How can one small protein meet greasy side chains, charged carboxylates and bare backbone at once? That was the problem posed by a patch of helix, strand and loop on a NUDIX hydrolase from Evtepia, and the binder facing it was a nanobody. All the structures and binding outcomes here came from computation, and none was measured.

The target sequence: MEQVLVVNRAALEARLGPGPFLSQNLETIRQFILDHHTFLPREQAEYDNTVRQIIPYVILRRGRHYFLLRRLKKQTETRLHEKLSLGVGGHINPTEEADDDPIAAGLWRELSEEVTLSQITSLTCVGLINETTGGVSDYHTALVYLLETTGEVTVRETEKMSGSWASPQELSAVFDRLETWSQIVLEEVISPNAV

The starting nanobody: QVQLVESGGGLVQPGGSLRLSCVDSRSGRRIYGANWYRQAPGKERELVAALDLGDRTNYADSVKGRFTISRDNAKNTVYLQMRDLKPEDTAVYYCNLFGALIGGIAPWGQGTQVTVSS

A model of the two together, with the target as the first chain:
Amino acid sequence: MEQVLVVNRAALEARLGPGPFLSQNLETIRQFILDHHTFLPREQAEYDNTVRQIIPYVILRRGRHYFLLRRLKKQTETRLHEKLSLGVGGHINPTEEADDDPIAAGLWRELSEEVTLSQITSLTCVGLINETTGGVSDYHTALVYLLETTGEVTVRETEKMSGSWASPQELSAVFDRLETWSQIVLEEVISPNAV
Amino acid sequence: QVQLVESGGGLVQPGGSLRLSCVDSRSGRRIYGANWYRQAPGKERELVAALDLGDRTNYADSVKGRFTISRDNAKNTVYLQMRDLKPEDTAVYYCNLFGALIGGIAPWGQGTQVTVSS
Repeated sequence: MEQVLVVNRAALEARLGPGPFLSQNLETIRQFILDHHTFLPREQAEYDNTVRQIIPYVILRRGRHYFLLRRLKKQTETRLHEKLSLGVGGHINPTEEADDDPIAAGLWRELSEEVTLSQITSLTCVGLINETTGGVSDYHTALVYLLETTGEVTVRETEKMSGSWASPQELSAVFDRLETWSQIVLEEVISPNAV
Repeated sequence: QVQLVESGGGLVQPGGSLRLSCVDSRSGRRIYGANWYRQAPGKERELVAALDLGDRTNYADSVKGRFTISRDNAKNTVYLQMRDLKPEDTAVYYCNLFGALIGGIAPWGQGTQVTVSS
């Protein structure tokens, strides 16, 4: 049974300001997560509104371009097939070894499972998404990271996903096809830094 | 704080071999990828070899077939095996490790000198 990293919802939200995207006090919030997390079975966490599941959400940038993902299989991911994503991420699971940073371990594991990626120059936490508009978003909080690379990025399971580099202008042109977290990232992270 | 230590350099004759090591000082961390760079005097730092997150390797054309990058997660170490060394391989060699990067810019170590001369 899959175990996922969670924090107490009330405690987390007491540290957040208004709005779905937060770019202030990120290290303090990250340290709170590191110090106060627990692991719950995923099935339990998906229906427990007293906790928030912490999801690393990694945006890949090369120069002025961002890696845009498209899911390909309709029967397996019917709703997600019609949406595009800027982020690589997933649930944080416990590790077999004592790990001093489960957020980092989960982040790197998800990256290695989804893409082949080299020549990384930086990795920075740039924000937090705590969107509460109902549905599954009531249970998940994204830790948004920006990963800089000078190398190639390719998807590992090409029958399930495809990826391509897109400029901020190209991303704006497909805004309505972006998943909600990617729409927030485009508006809050990408568009303010476009030059 | 991440500290990378490169070692294994030295003086070698043309045609010789060296194995460079890059150690992450934090034990138990998984290495998800690594790069080796080199910088000759008066030149820019250039990528020599890369080991990506999917265990794929990539090499500069000038070293293909002579250099091999590998890793040993149990020892928290990445290696660059260099064979058939040439005078133009003379440089300071630097590594960085993706598993050591947790925020900010990828760290650089002090490097290890490789000198190939007769």

Residues are numbered sequentially along each chain, without an antibody numbering scheme. Each candidate was made from, and compared with, the best design so far, called the reference.

With leucine in place of Phe98, arginine in place of Leu101 and aspartate in place of Gly103, all in the binder's CDR3 loop, binding would probably be compromised. Leu98 still touched the target's Trp108 and Ile120 but lost Ser118. Leu101 had hydrogen-bonded through its backbone to Trp108 and rested against target Ser122 and Leu123, whereas neither new charged residue found a steady partner.

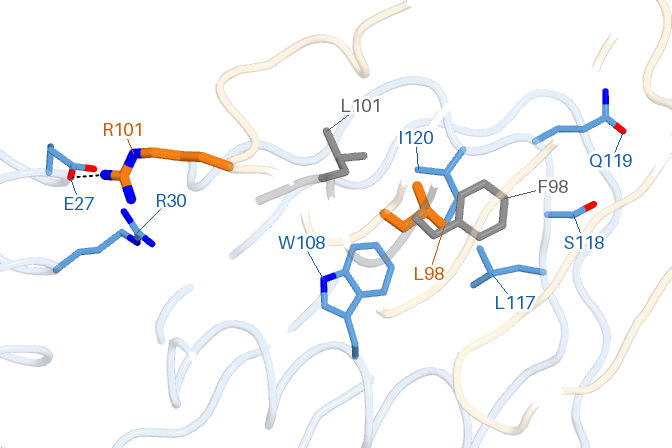
Leucine in place of Phe98 and arginine in place of Leu101 near target Trp108, Ser118 and Ile120, with old side chains gray, new ones orange and target residues blue. In every panel, a dashed line is a polar contact in that particular model; a bond that most other predictions lack is treated as absent in the text.

Glutamate in place of Arg29 and phenylalanine in place of Tyr32, both in CDR1, made the nanobody stick less tightly in the prediction. Arg29 had formed a salt bridge with target Asp100, and Tyr32 had leaned on target Trp108. The candidate could not be placed reliably, so repulsion between Glu29 and Asp100 remained only a plausible explanation.

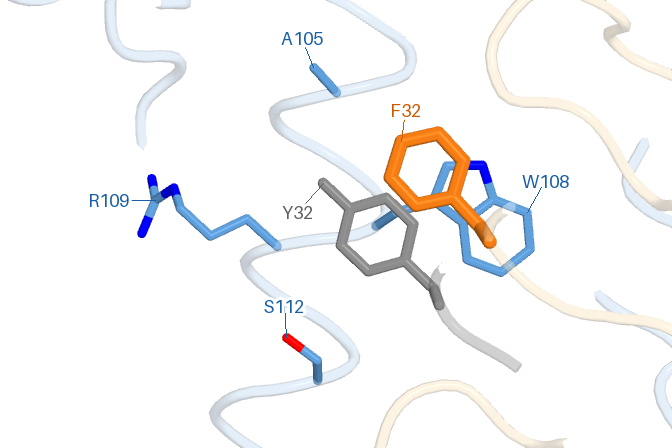
Phenylalanine in place of Tyr32, beside target Ala105, Trp108 and Arg109.

Introduced into the reference, threonine in place of Gly33, isoleucine in place of Leu53 and phenylalanine in place of Ile102 produced a predicted gain in binding. Thr33 reached target Trp108, where glycine had offered no side chain. In CDR2, Ile53 kept leucine's contacts with target Trp108, Leu111, Ser112 and Leu117, though not its backbone hydrogen bond. The pose shifted, and position 102 traded the target's Asp101 and Ala104 for its Glu27, Arg30 and Cys125. No single mutation could take the credit, and all three were carried forward.

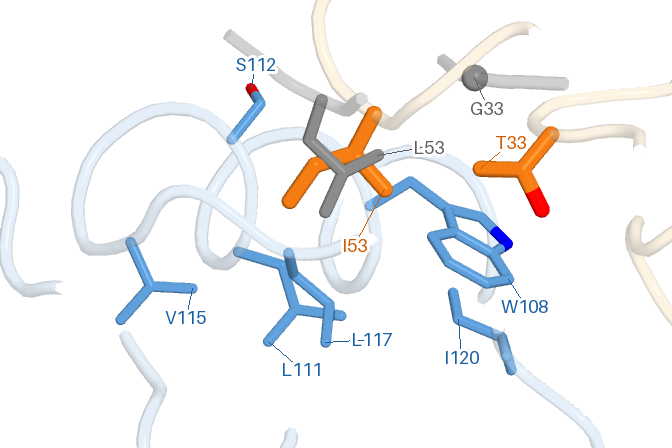
Isoleucine in place of Leu53 and threonine in place of Gly33, near target Trp108, Leu111 and Leu117.

With glutamate in place of Ile53, tyrosine in place of Phe98 and methionine in place of Phe102, the modelled association deteriorated sharply. No trustworthy arrangement emerged. Ile53 had sat among largely hydrophobic target side chains, where burying a carboxylate would presumably be costly.

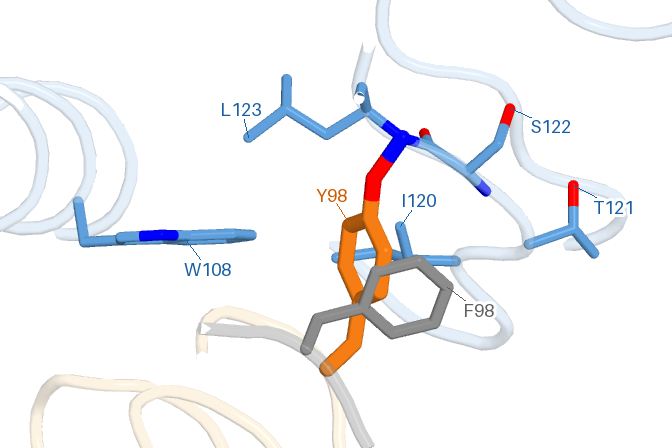
Tyrosine in place of Phe98, near target Trp108, Ile120 and Leu123.

Glycine in place of Arg30, tyrosine in place of Phe102 and leucine in place of Ile105 would probably weaken binding. The binder's Arg30 had touched target Glu97 and paired with Asp100, and glycine did neither. Tyr102 lost phenylalanine's partners and only grazed target Leu123. Leu105's closer contact with target Ser122 apparently did not compensate.

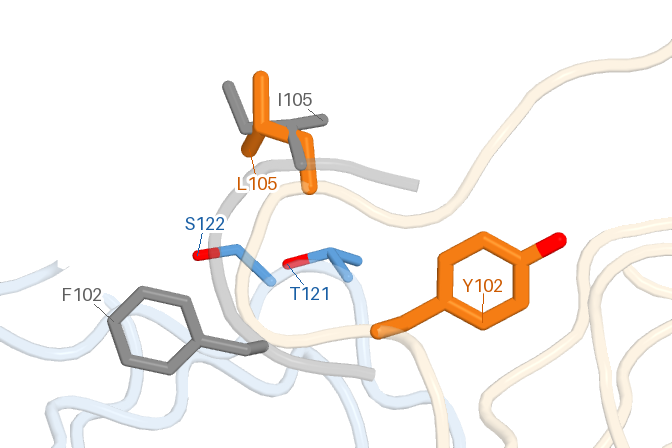
Tyrosine in place of Phe102 and leucine in place of Ile105 near target Thr121 and Ser122, with the old binder laid onto the new pose.

Put simply, valine in place of Thr33, leucine in place of Asn35 and glutamine in place of Ala106 made the predicted grip far looser. Thr33 had touched target Trp108, Asn35 had brushed Gln119 and Ile120, and Ala106 had shared a backbone hydrogen bond with Thr121. Without a dependable model of the complex, the cause stayed open.

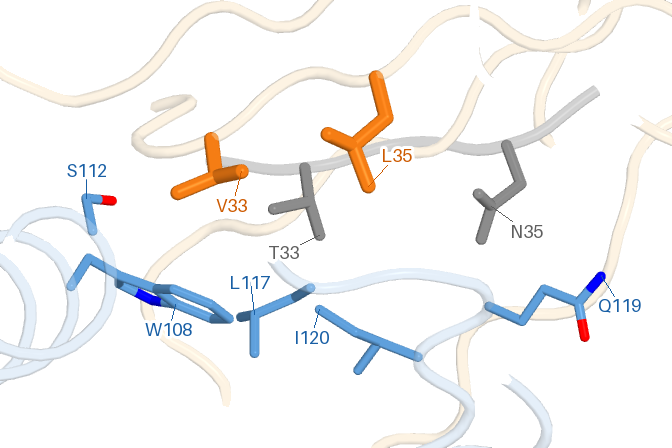
Valine in place of Thr33 and leucine in place of Asn35, near target Trp108, Gln119 and Ile120.

Arginine in place of Tyr32, serine in place of Asn58 and threonine in place of Ile105 brought a gain in computed binding. Arg32 kept the contact with target Trp108 and added salt bridges to Glu97 and Asp99. Arginine seemed suited to this spot, since its hydrocarbon stem can lie on a ring while its charged tip reaches acids. Position 58 remained uninvolved and position 105 marginal. Elsewhere, binder Asn35 and Tyr37 gained hydrogen bonds to target Gln119, and Ile53 gained a backbone bond to Leu117. This trio joined the reference.

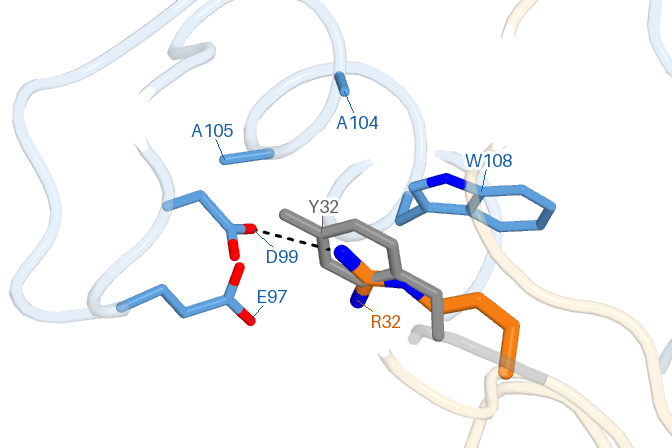
Arginine in place of Tyr32, with target Glu97, Asp99 and Trp108.

With methionine in place of Gly54, arginine in place of Phe98 and isoleucine in place of Leu101, the predicted association fell away badly, leaving no credible pose. Gly54 and Leu101 had made only glancing contacts, but Phe98 had spanned target Trp108 and the stretch from Ile120 to Leu123. A charge probably fitted that greasy surface poorly.

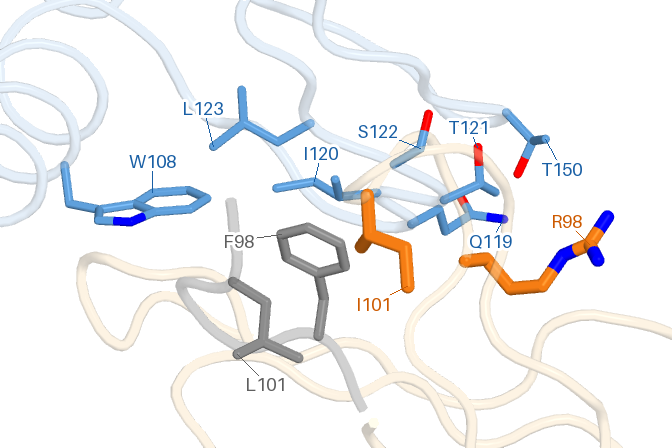
Arginine in place of Phe98 and isoleucine in place of Leu101 near target Trp108, Ile120 and Leu123, with the candidate laid onto the earlier design's pose.

If aspartate were put in place of Arg56, asparagine in place of Gly103 and lysine in place of Thr105, binding would probably suffer. Asp56 removed a like-charge pairing with target Arg156, but also gave up a hydrogen bond to Val115's backbone and contact with Thr116. Asn103 exchanged glycine's backbone bond to target Leu123 for contacts with Thr124 and Cys125, and Lys105 lay against Ser122. Relieving the apparent repulsion was not enough in this combination.

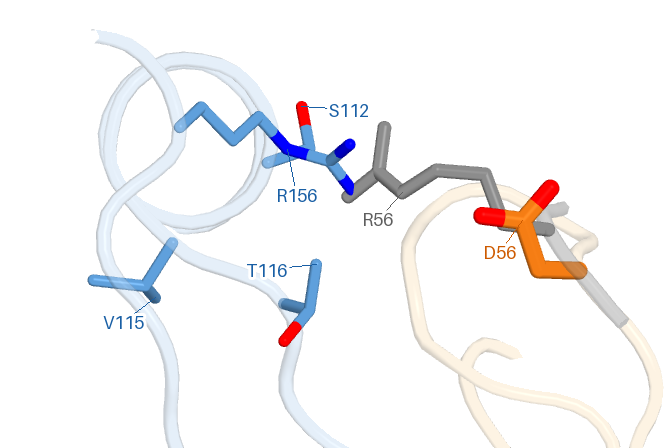
Aspartate in place of Arg56, near target Val115, Thr116 and Arg156.

Isoleucine in place of Asn35, isoleucine in place of Ala50 and serine in place of Gly99 made the nanobody stick far less tightly in the model, with no settled pose. Isoleucine's side chain could not replace Asn35's hydrogen bond to the backbone of target Gln119. Ala50 and Gly99 had contributed little or no contact, though larger residues there may have caused crowding.

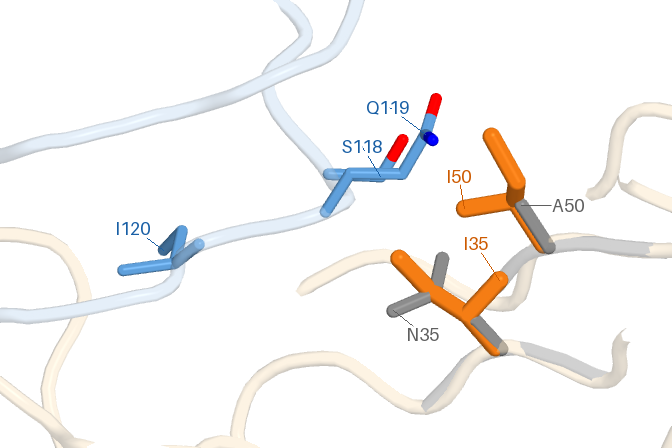
Isoleucine in place of both Asn35 and Ala50 near target Ser118, Gln119 and Ile120, with the candidate laid onto the earlier design's pose.

Introduced into the reference, tyrosine in place of Arg30, valine in place of Phe98 and phenylalanine in place of Gly104 produced a predicted loss in binding. Tyr30 gave up a salt bridge to target Glu97, while hydrogen-bonding to Ala98's backbone. The smaller Val98 held target Trp108 and Ile120 but no longer reached Thr121 through Leu123. Phe104 lost glycine's backbone bond to Leu123, so the target's strand was engaged less at both positions.

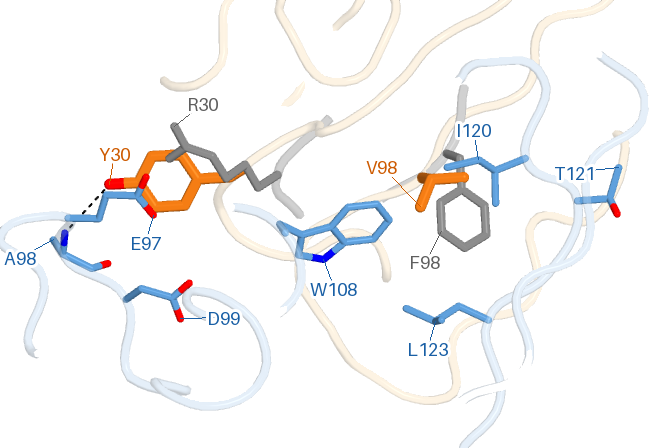
Valine in place of Phe98 and tyrosine in place of Arg30, near target Glu97, Ala98, Trp108 and Ile120.

With tyrosine in place of Ile53 and serine in place of Phe102, the computed association seemed to collapse. No convincing complex formed. A tyrosine ring may have been too bulky for Ile53's niche beside target Trp108, Leu111 and Leu117, while serine offered little to replace Phe102's contacts with the target's Arg30, Cys125 and Tyr145.

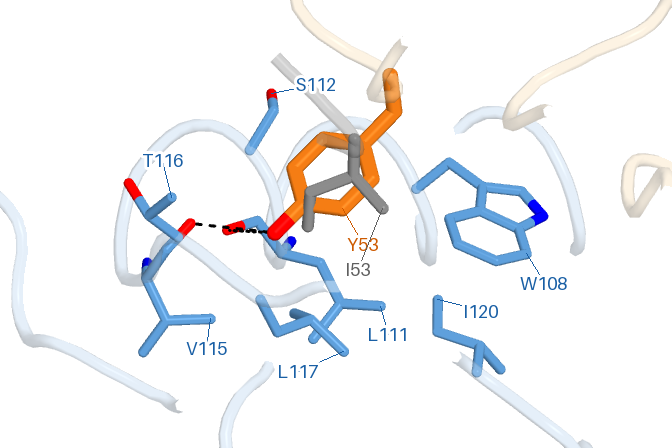
Tyrosine in place of Ile53, near target Trp108, Leu111 and Leu117.

Glutamine in place of Arg30, proline in place of Asp52 and leucine in place of Thr105 would probably compromise binding severely. Neutral Gln30 lost the salt bridge to target Glu97, and Leu105 remained peripheral. Pro52 settled against target Ser118, which aspartate had only skimmed, but binder Asn35 and Tyr37 both lost their hydrogen bonds to Gln119. Proline's rigidity may have disturbed that neighborhood.

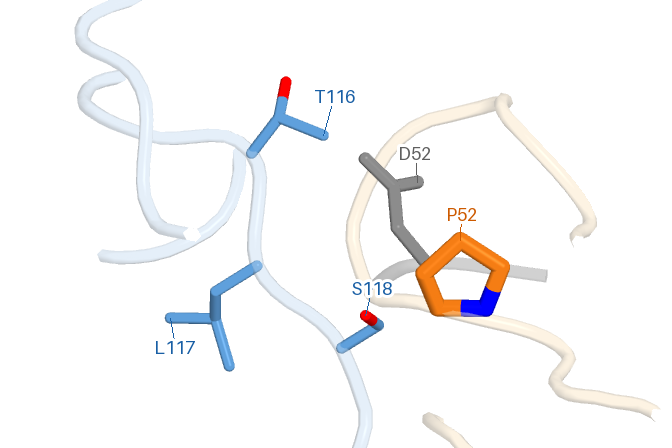
Proline in place of Asp52, beside target Thr116, Leu117 and Ser118.

Tyrosine in place of Arg29 and glycine in place of Ala100 made the nanobody stick more tightly in the prediction. Arg29 had by then lost any steady contact, and Ala100 had hardly reached target Trp108. Both replacements hydrogen-bonded through their backbones, Tyr29 to target Asp99 and Gly100 to Trp108, perhaps helped by glycine's flexibility. Binder Arg30 and Arg32 now engaged target Asp100, and Leu101 met Ile103, although Arg30's salt bridge and Asn35's hydrogen bond disappeared. Both mutations were kept.

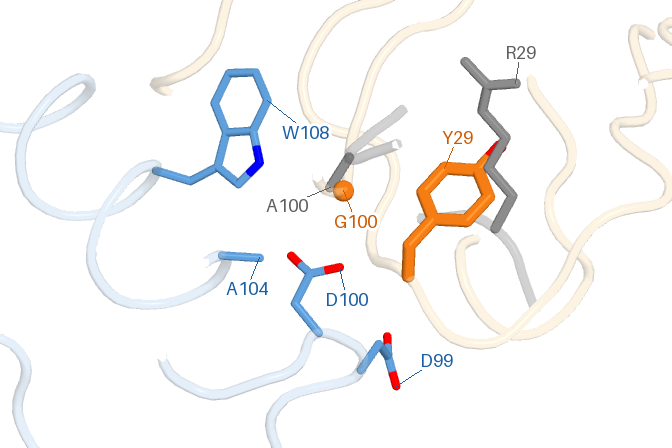
Glycine in place of Ala100 and tyrosine in place of Arg29, near target Asp99, Asp100 and Trp108.

Alanine in place of Arg32 and phenylalanine in place of Leu101 brought a loss in modelled binding. Ala32 still touched target Trp108 but could not pair with Asp100. Phe101 lost leucine's contacts with target Ile103, Ala104 and Tyr145. The backbone bonds from binder positions 29, 30 and 100 also vanished, suggesting that these side chains had helped hold the loops in place.

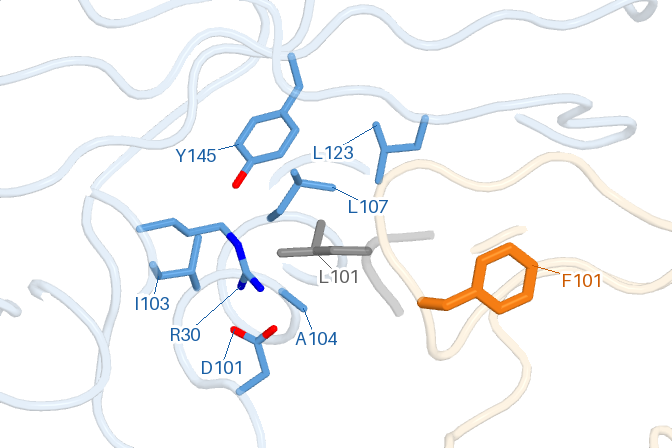
Phenylalanine in place of Leu101, near target Ile103, Ala104 and Tyr145.

The best design therefore carried Tyr29, Arg32, Thr33, Ile53, Ser58, Gly100, Phe102 and Thr105. It was predicted to bind far better than the starting nanobody, with moderate confidence in its interface.

Its sequence: QVQLVESGGGLVQPGGSLRLSCVDSRSGYRIRTANWYRQAPGKERELVAALDIGDRTSYADSVKGRFTISRDNAKNTVYLQMRDLKPEDTAVYYCNLFGGLFGGTAPWGQGTQVTVSS

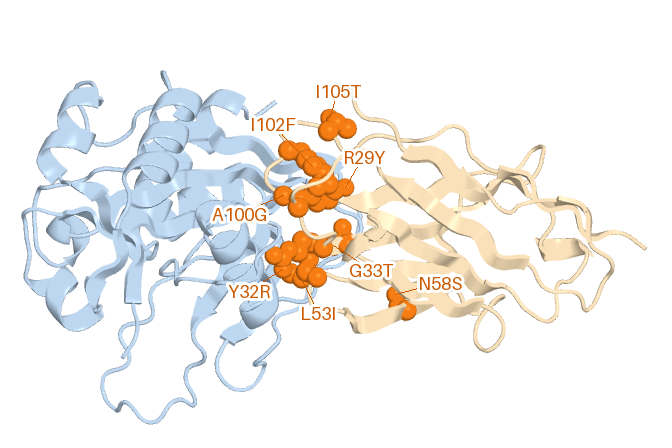
The whole final complex, with the target pale blue, the binder pale orange and side chains that differ from the start as orange spheres.

Because mutations always came in groups, the preferences of individual positions remained inferences. The predictions favored a hydrophobic center around target Trp108, with an aliphatic side chain at binder position 53, phenylalanine at 98 and leucine nearby at 101. They favored arginines at binder positions 30 and 32, facing the target's acidic loop, and asparagine at 35 beside its Gln119. Backbone hydrogen bonds completed the interface, with glycine at binder position 100 reaching Trp108, and small residues at 104 and 106 meeting the target's strand at Leu123 and Thr121. Candidates fared worse in the predictions when they put charge into the hydrophobic center, replaced Phe98, enlarged Ile53, removed positive charge at 30 or 32, or added side chains at the binder's Gly103 and Gly104.